# Minibinder mutations against an archaeal DUF115 domain-containing protein

Target sequence: MSWNVPKIWNKETTCYVIGGGPSIKDTDLSVLKHQHVIAVNNAYQLTPWADFMFFMDREWIHYHAEQLRKFHGVIVTILVEYHKYSKGLRGIKQLKRGPRDGFSIDNRKVNHGGNSGFCAINLANLLGAGRIILVGFDMRVVNGQHNYHSGHTREIADDIYENEYVKPFSTLIKPAEEKGIEILNATPNSALKCFEFIEIGDTL

Starting minibinder: MDELEEFARIIYRKDKPKDLEEFYKLIKKVRDPEPERYPSGKLSEEEFRKFVAELYEKAKKEYEEEEKQ

Predicted complex (target, then binder):
Amino acid sequence: MSWNVPKIWNKETTCYVIGGGPSIKDTDLSVLKHQHVIAVNNAYQLTPWADFMFFMDREWIHYHAEQLRKFHGVIVTILVEYHKYSKGLRGIKQLKRGPRDGFSIDNRKVNHGGNSGFCAINLANLLGAGRIILVGFDMRVVNGQHNYHSGHTREIADDIYENEYVKPFSTLIKPAEEKGIEILNATPNSALKCFEFIEIGDTL
Amino acid sequence: MDELEEFARIIYRKDKPKDLEEFYKLIKKVRDPEPERYPSGKLSEEEFRKFVAELYEKAKKEYEEEEKQ
């Protein structure tokens, strides 16, 4: 039975969604310790005090289940078979997988965008946040290749990949405006450019 | 485990209610719209108030113990 996400926040609530992009290693995340936070995938390791964390990959939960026993927040997923991989970890909240684009209108599902970060933004909306701040959404993916081999070929591939990989996020813009939800990107040097950029300190 | 136990901890640590009354108001805002799905949703109003007071004291004690470390 899927979790029915309660609206615990309101339009004046800011929620920080922390992705696992490489920039989080150089970001002072401790400034968010007392804020409302959803950690995506590995980001929970740097934000053990987060309200929520989100995962969707079966291999990921298999390797992280033991460490997640110490996580104090709420663990959320859309992975149907999570029981097969979670090593008996209890309390995982399961949501249904909604459509790809936009925001879910059903408190039992998230629209997925093909990645956990998009799912987490959907979750922040269901929880009721009026402002959603993205950290660690670098969105700079090298398709299995070494980053420092990024000459001419890497630049071309990155541009094509960024356009295809980031495309689902743009589907949140119109619905967010209609709902009065503000989505801002506080990730330094992020390839995710469809949201207005902001410095994390200016959001506090 | 009741969902309010998780939210009680979050609310105390992040929203910093000044007293039980403020905490209670925050708890009431976060209740599942179908509260009968959880043990706390089946409580009378008086029993529910007592449950929330216990959540507040538990969250407060946990926070104070962590601050000593």

All structures and mutation effects described here come from computation, and none has been measured in an experiment.

## Step 1: I10K

I10, in the binder's first helix, rests against target D51. The predicted annotation for I10K is affinity-reducing, so the starting design remains the incumbent (the best design so far).

The variant cannot be placed reliably on the target, which leaves its contacts unknown. A lysine beside an aspartate might seem to promise a salt bridge, but binder K14 already pairs with D51. Position 10 probably needs nonpolar bulk more than another charge.

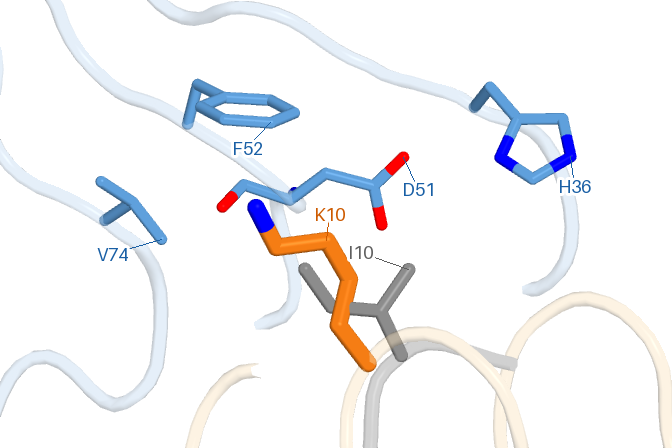
Binder mutation I10K overlaid on the incumbent's pose near target H36, D51, F52 and V74, with the old side chain gray, the new one orange and target residues blue. These views use one predicted model apiece and draw its polar contacts as dashes; a bond that most other predictions lack is treated as absent in the text.

## Step 2: F7D

F7, also in helix 1, lies against target P6, I8 and F52. The modelled grip of the F7D variant on the target loosens, and the mutation is dropped.

No dependable binding arrangement emerges. All of the phenylalanine's partners are nonpolar, so the likely problem is that aspartate covers less of this patch and brings a charge that is costly to remove from water.

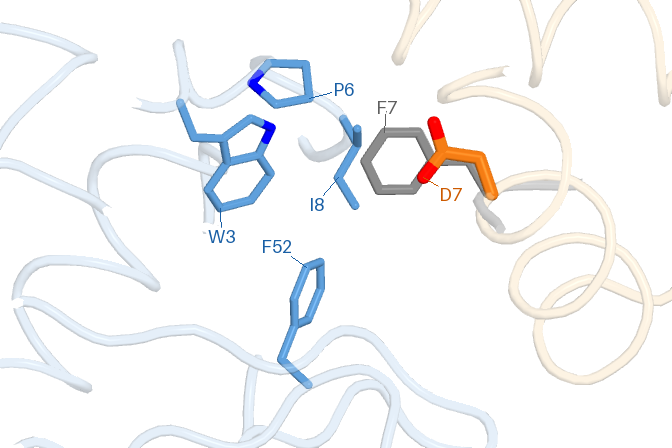
F7D overlaid on the incumbent's pose, with target W3, P6, I8 and F52.

## Step 3: D15W

Binder D15, in helix 1, hydrogen-bonds to target H36. With D15W on the binder, predicted binding is about flat against the incumbent, which stays in place.

The binder shifts on the target. W15 gives up H36, hydrogen-bonds to the backbone of target I8 and leans on target N10. Binder I10 picks up target I8 as binder F7 loses it, and binder K14 trades its contacts with target H34 and the Q35 backbone for target W9 and T13. The gains and losses appear to cancel.

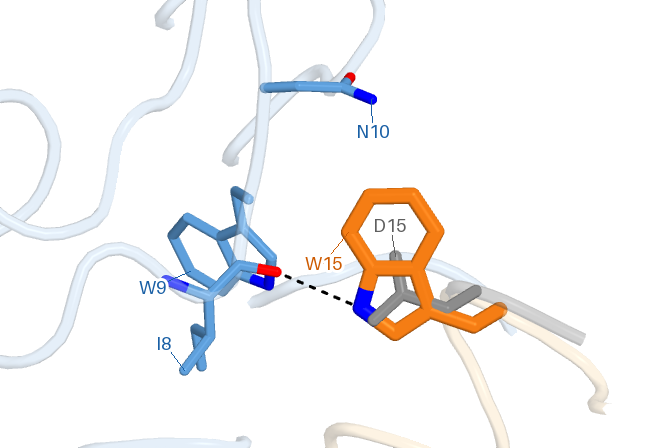
D15W, with the old binder overlaid on the new pose beside target I8, W9 and N10.

## Step 4: D15Y/V30L/D32L

Binder D15 bonds to target H36. In helix 2, binder V30 touches target I8, while D32 has no lasting partner on the target. D15Y/V30L/D32L is predicted to be affinity-reducing and is not kept.

The model finds no convincing placement. Tyrosine may disturb the bond to H36, leucine branches differently from valine and may fit poorly beside I8, and L32 may leave a greasy side chain exposed. These possibilities cannot be separated.

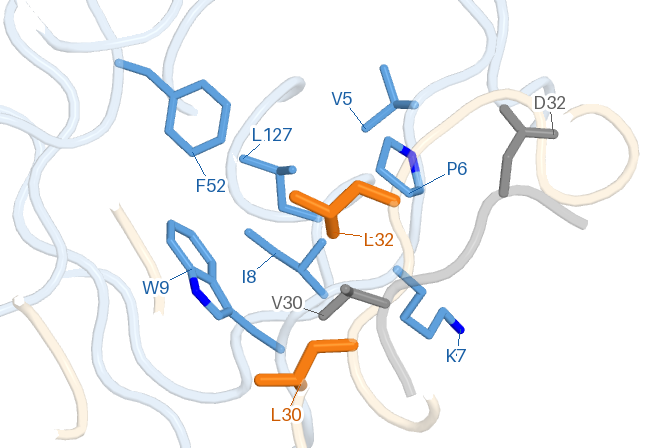
V30L and D32L overlaid on the incumbent's pose, with target residues including P6, K7, I8 and W9.

## Step 5: R9N/K14L/E34M

Binder R9 lies against target H72 and hydrogen-bonds to its backbone. Binder K14 touches target H34 and Q35, bonds to the backbones of Q35 and W49, and forms a salt bridge with D51. E34, in a binder loop, makes no consistent contact. The variant's grip is expected to loosen, and the incumbent stands.

Its position on the target is uncertain. K14L is a natural suspect, since leucine can supply neither the charge nor the hydrogen bonds of lysine's amino group, but it is not tested alone.

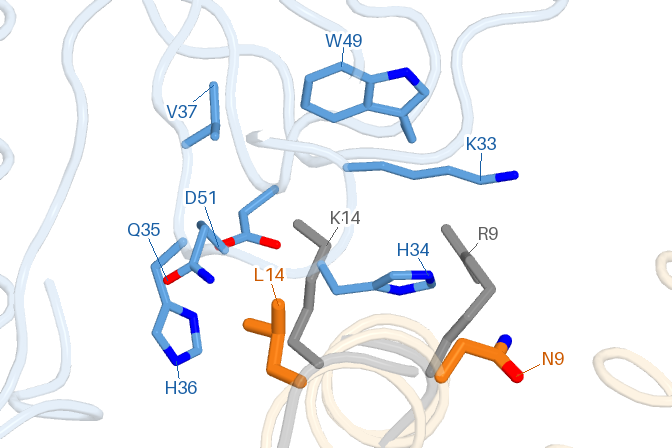
K14L and R9N overlaid on the incumbent's pose, with target residues including H34, Q35, W49 and D51.

## Step 6: E6N/F7R/K16N

Binder E6 sits against target V74, binder F7 covers the nonpolar patch of target P6, I8 and F52, and the binder loop residue K16 only grazes target H34. With E6N/F7R/K16N, computed binding is down against the incumbent, and none of the mutations is retained.

There is no trustworthy complex to inspect. Together with step 2, the result suggests that position 7 is a poor place for a charge of either sign, although the two asparagines may contribute.

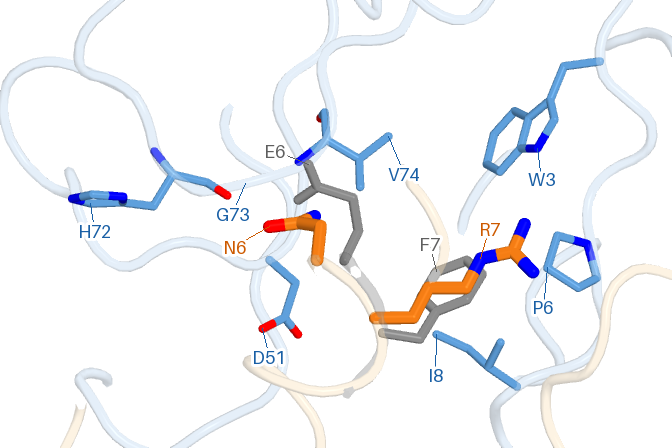
F7R and E6N overlaid on the incumbent's pose, with target residues including W3, P6, I8 and V74.

## Step 7: D15A/V30W/D32T

The binder positions of step 4 change again: D15, bonded to target H36; V30, next to target I8; and D32, without a regular partner. The prediction labels D15A/V30W/D32T affinity-reducing, so it is set aside.

The variant does not settle into a reliable pose. Alanine cannot make the side-chain bond to H36, and tryptophan may be too large for valine's space. Either could matter, as could the threonine.

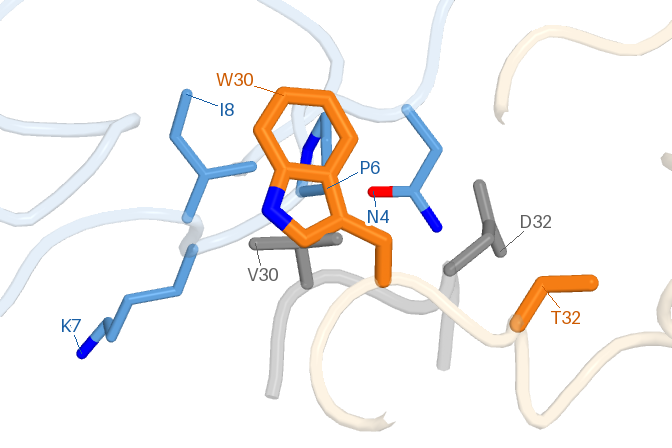
V30W and D32T overlaid on the incumbent's pose, with target N4, P6, K7 and I8.

## Step 8: D15Y/D32T/R37Q

Alongside binder D15, which bonds to target H36, and D32, which has no stable contact, this step changes the binder loop residue R37, whose positive charge lies near that of target R108. The predicted grip of D15Y/D32T/R37Q loosens, leaving the starting design as incumbent.

Again the placement is unresolved. Glutamine should relieve the repulsion, but any benefit is hidden in this combination. Steps 4, 7 and 8 all replace both D15 and D32, so they cannot show which aspartate, if either, is needed.

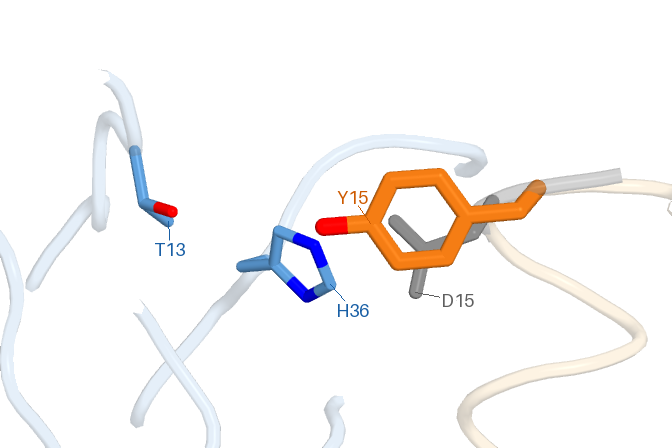
D15Y overlaid on the incumbent's pose, with target T13 and H36.

## Step 9: R13H

Binder R13, in helix 1, makes only glancing contact with target H34. With R13H on the binder, predicted binding is sharply up, and this variant becomes the incumbent.

H13 likewise only brushes H34, so its own contacts do not explain the gain. The differences lie elsewhere. Binder R37 now hydrogen-bonds to the backbone of target N4, and helix 3 joins in, with binder Y63 against target H34 and binder E67 in a salt bridge with target K33. Binder R9 loses its bond to the target H72 backbone. A shorter, mostly neutral side chain may let the binder seat better near target K33 and H34.

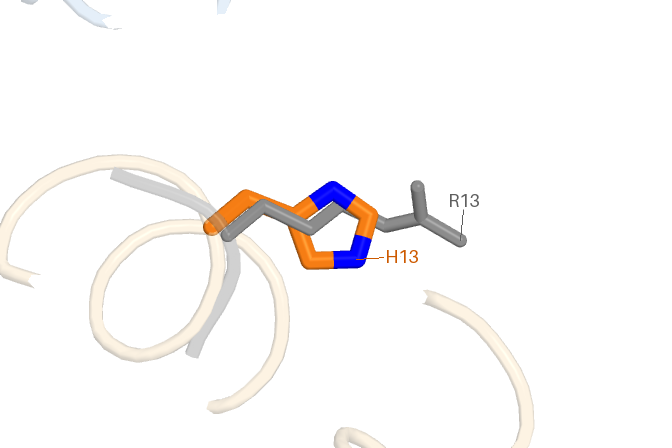
R13H on the binder, with no target residue close enough to be drawn.

## Step 10: E3K/F7M/R37K

In the new incumbent, binder E3 hydrogen-bonds to target W3, and binder F7 rests on target P6 and I8. Binder R37 bonds to the target N4 backbone while still near target R108. E3K/F7M/R37K is predicted to be strongly affinity-reducing and is discarded.

No credible pose is obtained. E3K reverses a charge and removes a hydrogen-bond acceptor, F7M exchanges a rigid ring for a flexible chain, and R37K keeps a positive charge by R108. The loss cannot be assigned to any one of them.

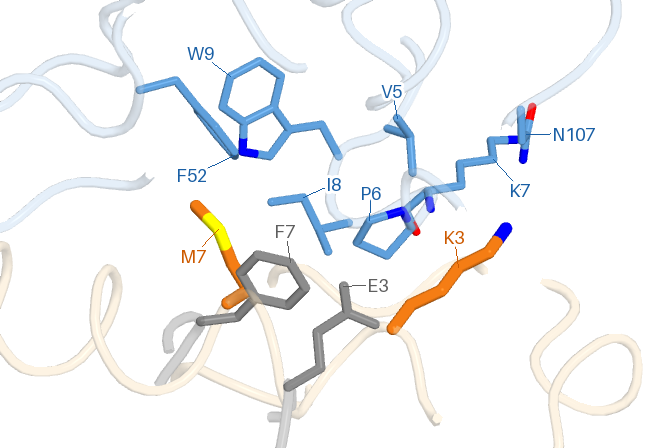
F7M and E3K on the binder, with target residues including P6, I8, W9 and F52.

## Step 11: V30I/R37Q/S40A

Binder V30 touches target I8, binder R37 bonds to the target N4 backbone near target R108, and the binder loop residue S40 has no persistent contact. The modelled grip of V30I/R37Q/S40A tightens, and all three mutations join R13H in the incumbent.

I30 reaches target P6 as well as I8, keeping valine's branching while adding a carbon. Q37 retains the backbone bond, also bonds to the N4 side chain and carries no charge to oppose R108. A40 stays clear of the target. Fuller packing and a better polar match are plausible reasons, though no mutation is isolated. R37Q also appears in step 8, so it does not guarantee a gain in every combination.

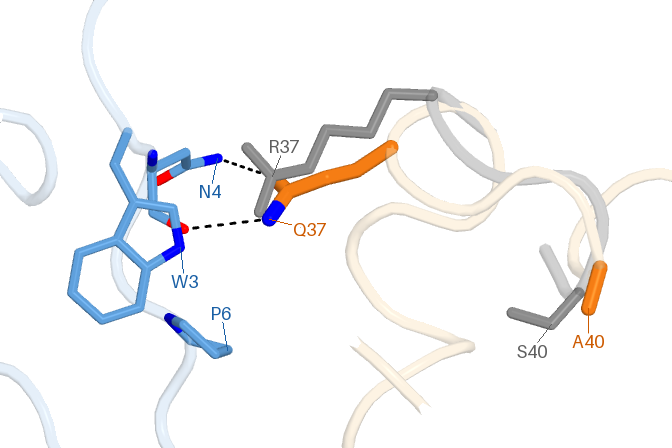
R37Q and S40A on the binder, with target W3, N4 and P6.

## Step 12: E3L/E6A/E34D

Binder E3 and E6 now both form salt bridges with target K93. E3 also bonds to target W3, E6 rests on target V74, and binder E34 just skims target N4. With E3L/E6A/E34D, computed binding is far down against the incumbent, which is unchanged.

L3 lies against target W3, V74 and K93, A6 scarcely reaches target H72 and V74, and D34 holds no contact. Binder F7 gains target F52, but binder I10 loses target I8 and binder Q37 loses its bond to the N4 side chain. Nonpolar contact seems a poor substitute for the charge pairing at K93.

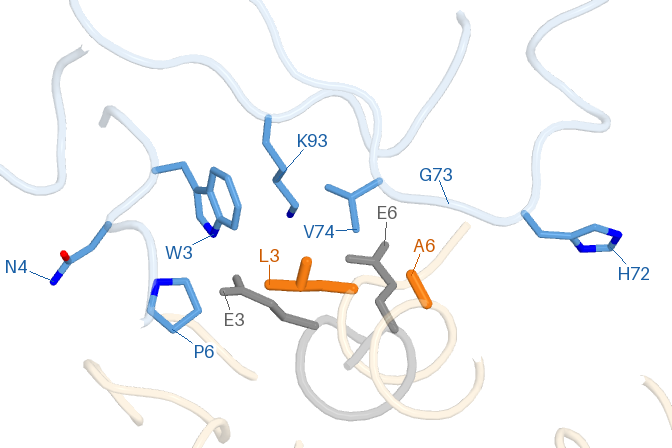
E3L and E6A on the binder, with target residues including W3, H72, V74 and K93.

## Step 13: E34D

Here binder E34, with its faint contact to target N4, is shortened on its own. The computed annotation for E34D is affinity-reducing, and the incumbent holds.

Locally the change looks attractive: D34 touches and hydrogen-bonds to target N4 and forms a salt bridge with target R108. Binder F7 also gains target W3, F52 and V74. However, binder E6 loses target V74 and K93, and binder I10 loses target I8. The new loop contacts may come at the expense of helix 1's fit.

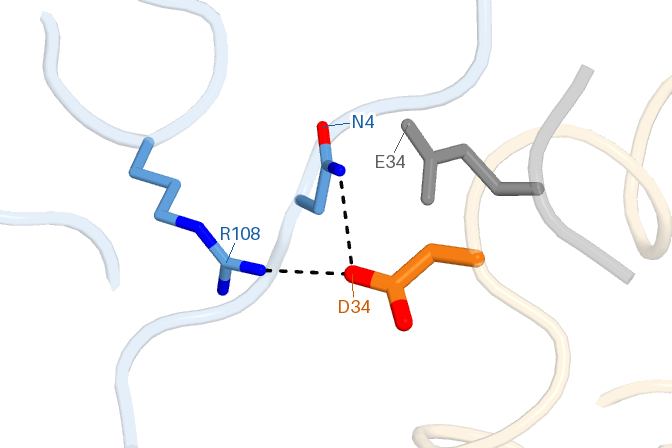
E34D on the binder, with target N4 and R108.

## Step 14: E3L/E22A/E34D

Binder E3 engages target W3 and K93, binder E22 in helix 2 has no regular target contact, and binder E34 lightly touches target N4. The variant's predicted grip loosens greatly, and it is not carried forward.

L3 lies against W3 and K93 without polar bonds, A22 remains out of contact, and D34 only grazes target M1. Binder E6 loses its K93 salt bridge despite being unmutated. As in step 12, binder F7 gains target F52, while the I10 contact with target I8 and the Q37 bond to the N4 side chain disappear. Both E3L variants fare worse than E34D alone, which points toward E3, though each carries a further mutation.

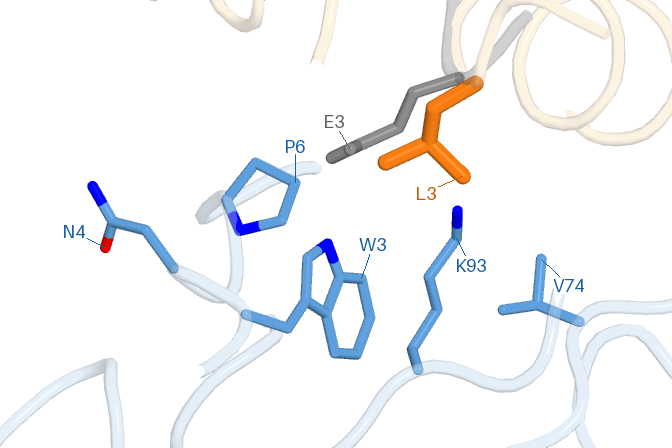
E3L on the binder, with target W3, N4, P6, V74 and K93.

## Step 15: I30W

Binder I30 sits against target P6 and I8. With I30W on the binder, predicted binding is steeply down, so isoleucine stays.

W30 keeps I8 but loses P6. Binder F7 gains target F52, while binder E6 loses target V74 and K93 and binder I10 loses target I8. The large ring probably pushes the interface out of register, a reading consistent with the tryptophan variant in step 7.

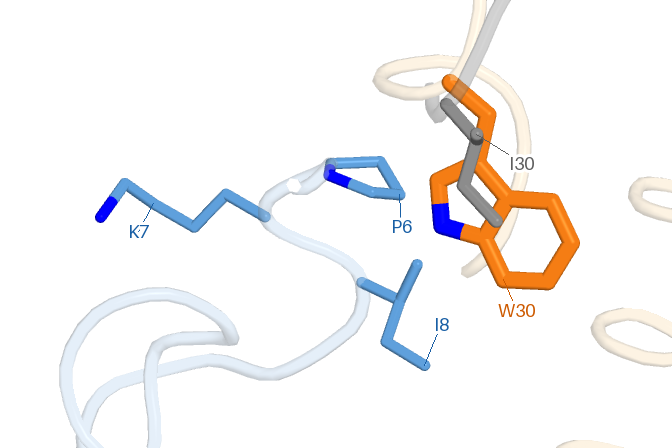
I30W on the binder, with target P6, K7 and I8.

## The best design

The best design is the step 11 incumbent, R13H/V30I/R37Q/S40A. It is predicted to bind far better than the starting design, and its interface is modelled with confidence.

Final sequence: MDELEEFARIIYHKDKPKDLEEFYKLIKKIRDPEPEQYPAGKLSEEEFRKFVAELYEKAKKEYEEEEKQ

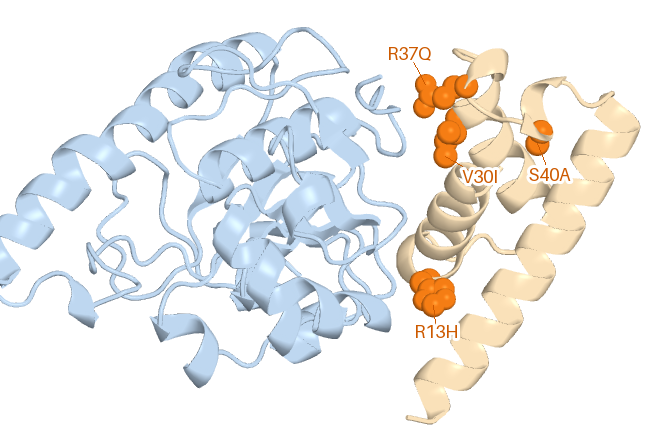
The whole final complex, with the target pale blue, the binder pale orange and side chains that differ from the start as orange spheres.

## What this target wants from a binder

The predictions favor a nonpolar core of binder F7, I10 and I30 over target P6, I8 and F52. An aromatic ring suits position 7, and compact branched side chains suit 10 and 30. Avoid charges at 7 and 10 and tryptophan at 30.

Around that core, the favored design uses matched polar groups. Binder E3 and E6 pair with target K93, binder K14 with target D51 and the Q35 and W49 backbones, and neutral binder Q37 with target N4. The evidence for these comes from contacts and combined mutations. Binder R9 rests on target H72, and binder D15 bonds to target H36, although tryptophan at 15 is tolerated with a shifted pose.

The clearest single predicted gain is histidine in place of arginine at binder position 13, which comes with binder Y63 and E67 engaging target H34 and K33. At binder position 34, glutamate is favored over aspartate. Avoid changes that win local contacts while pulling binder E6 from target K93 or binder I10 from target I8.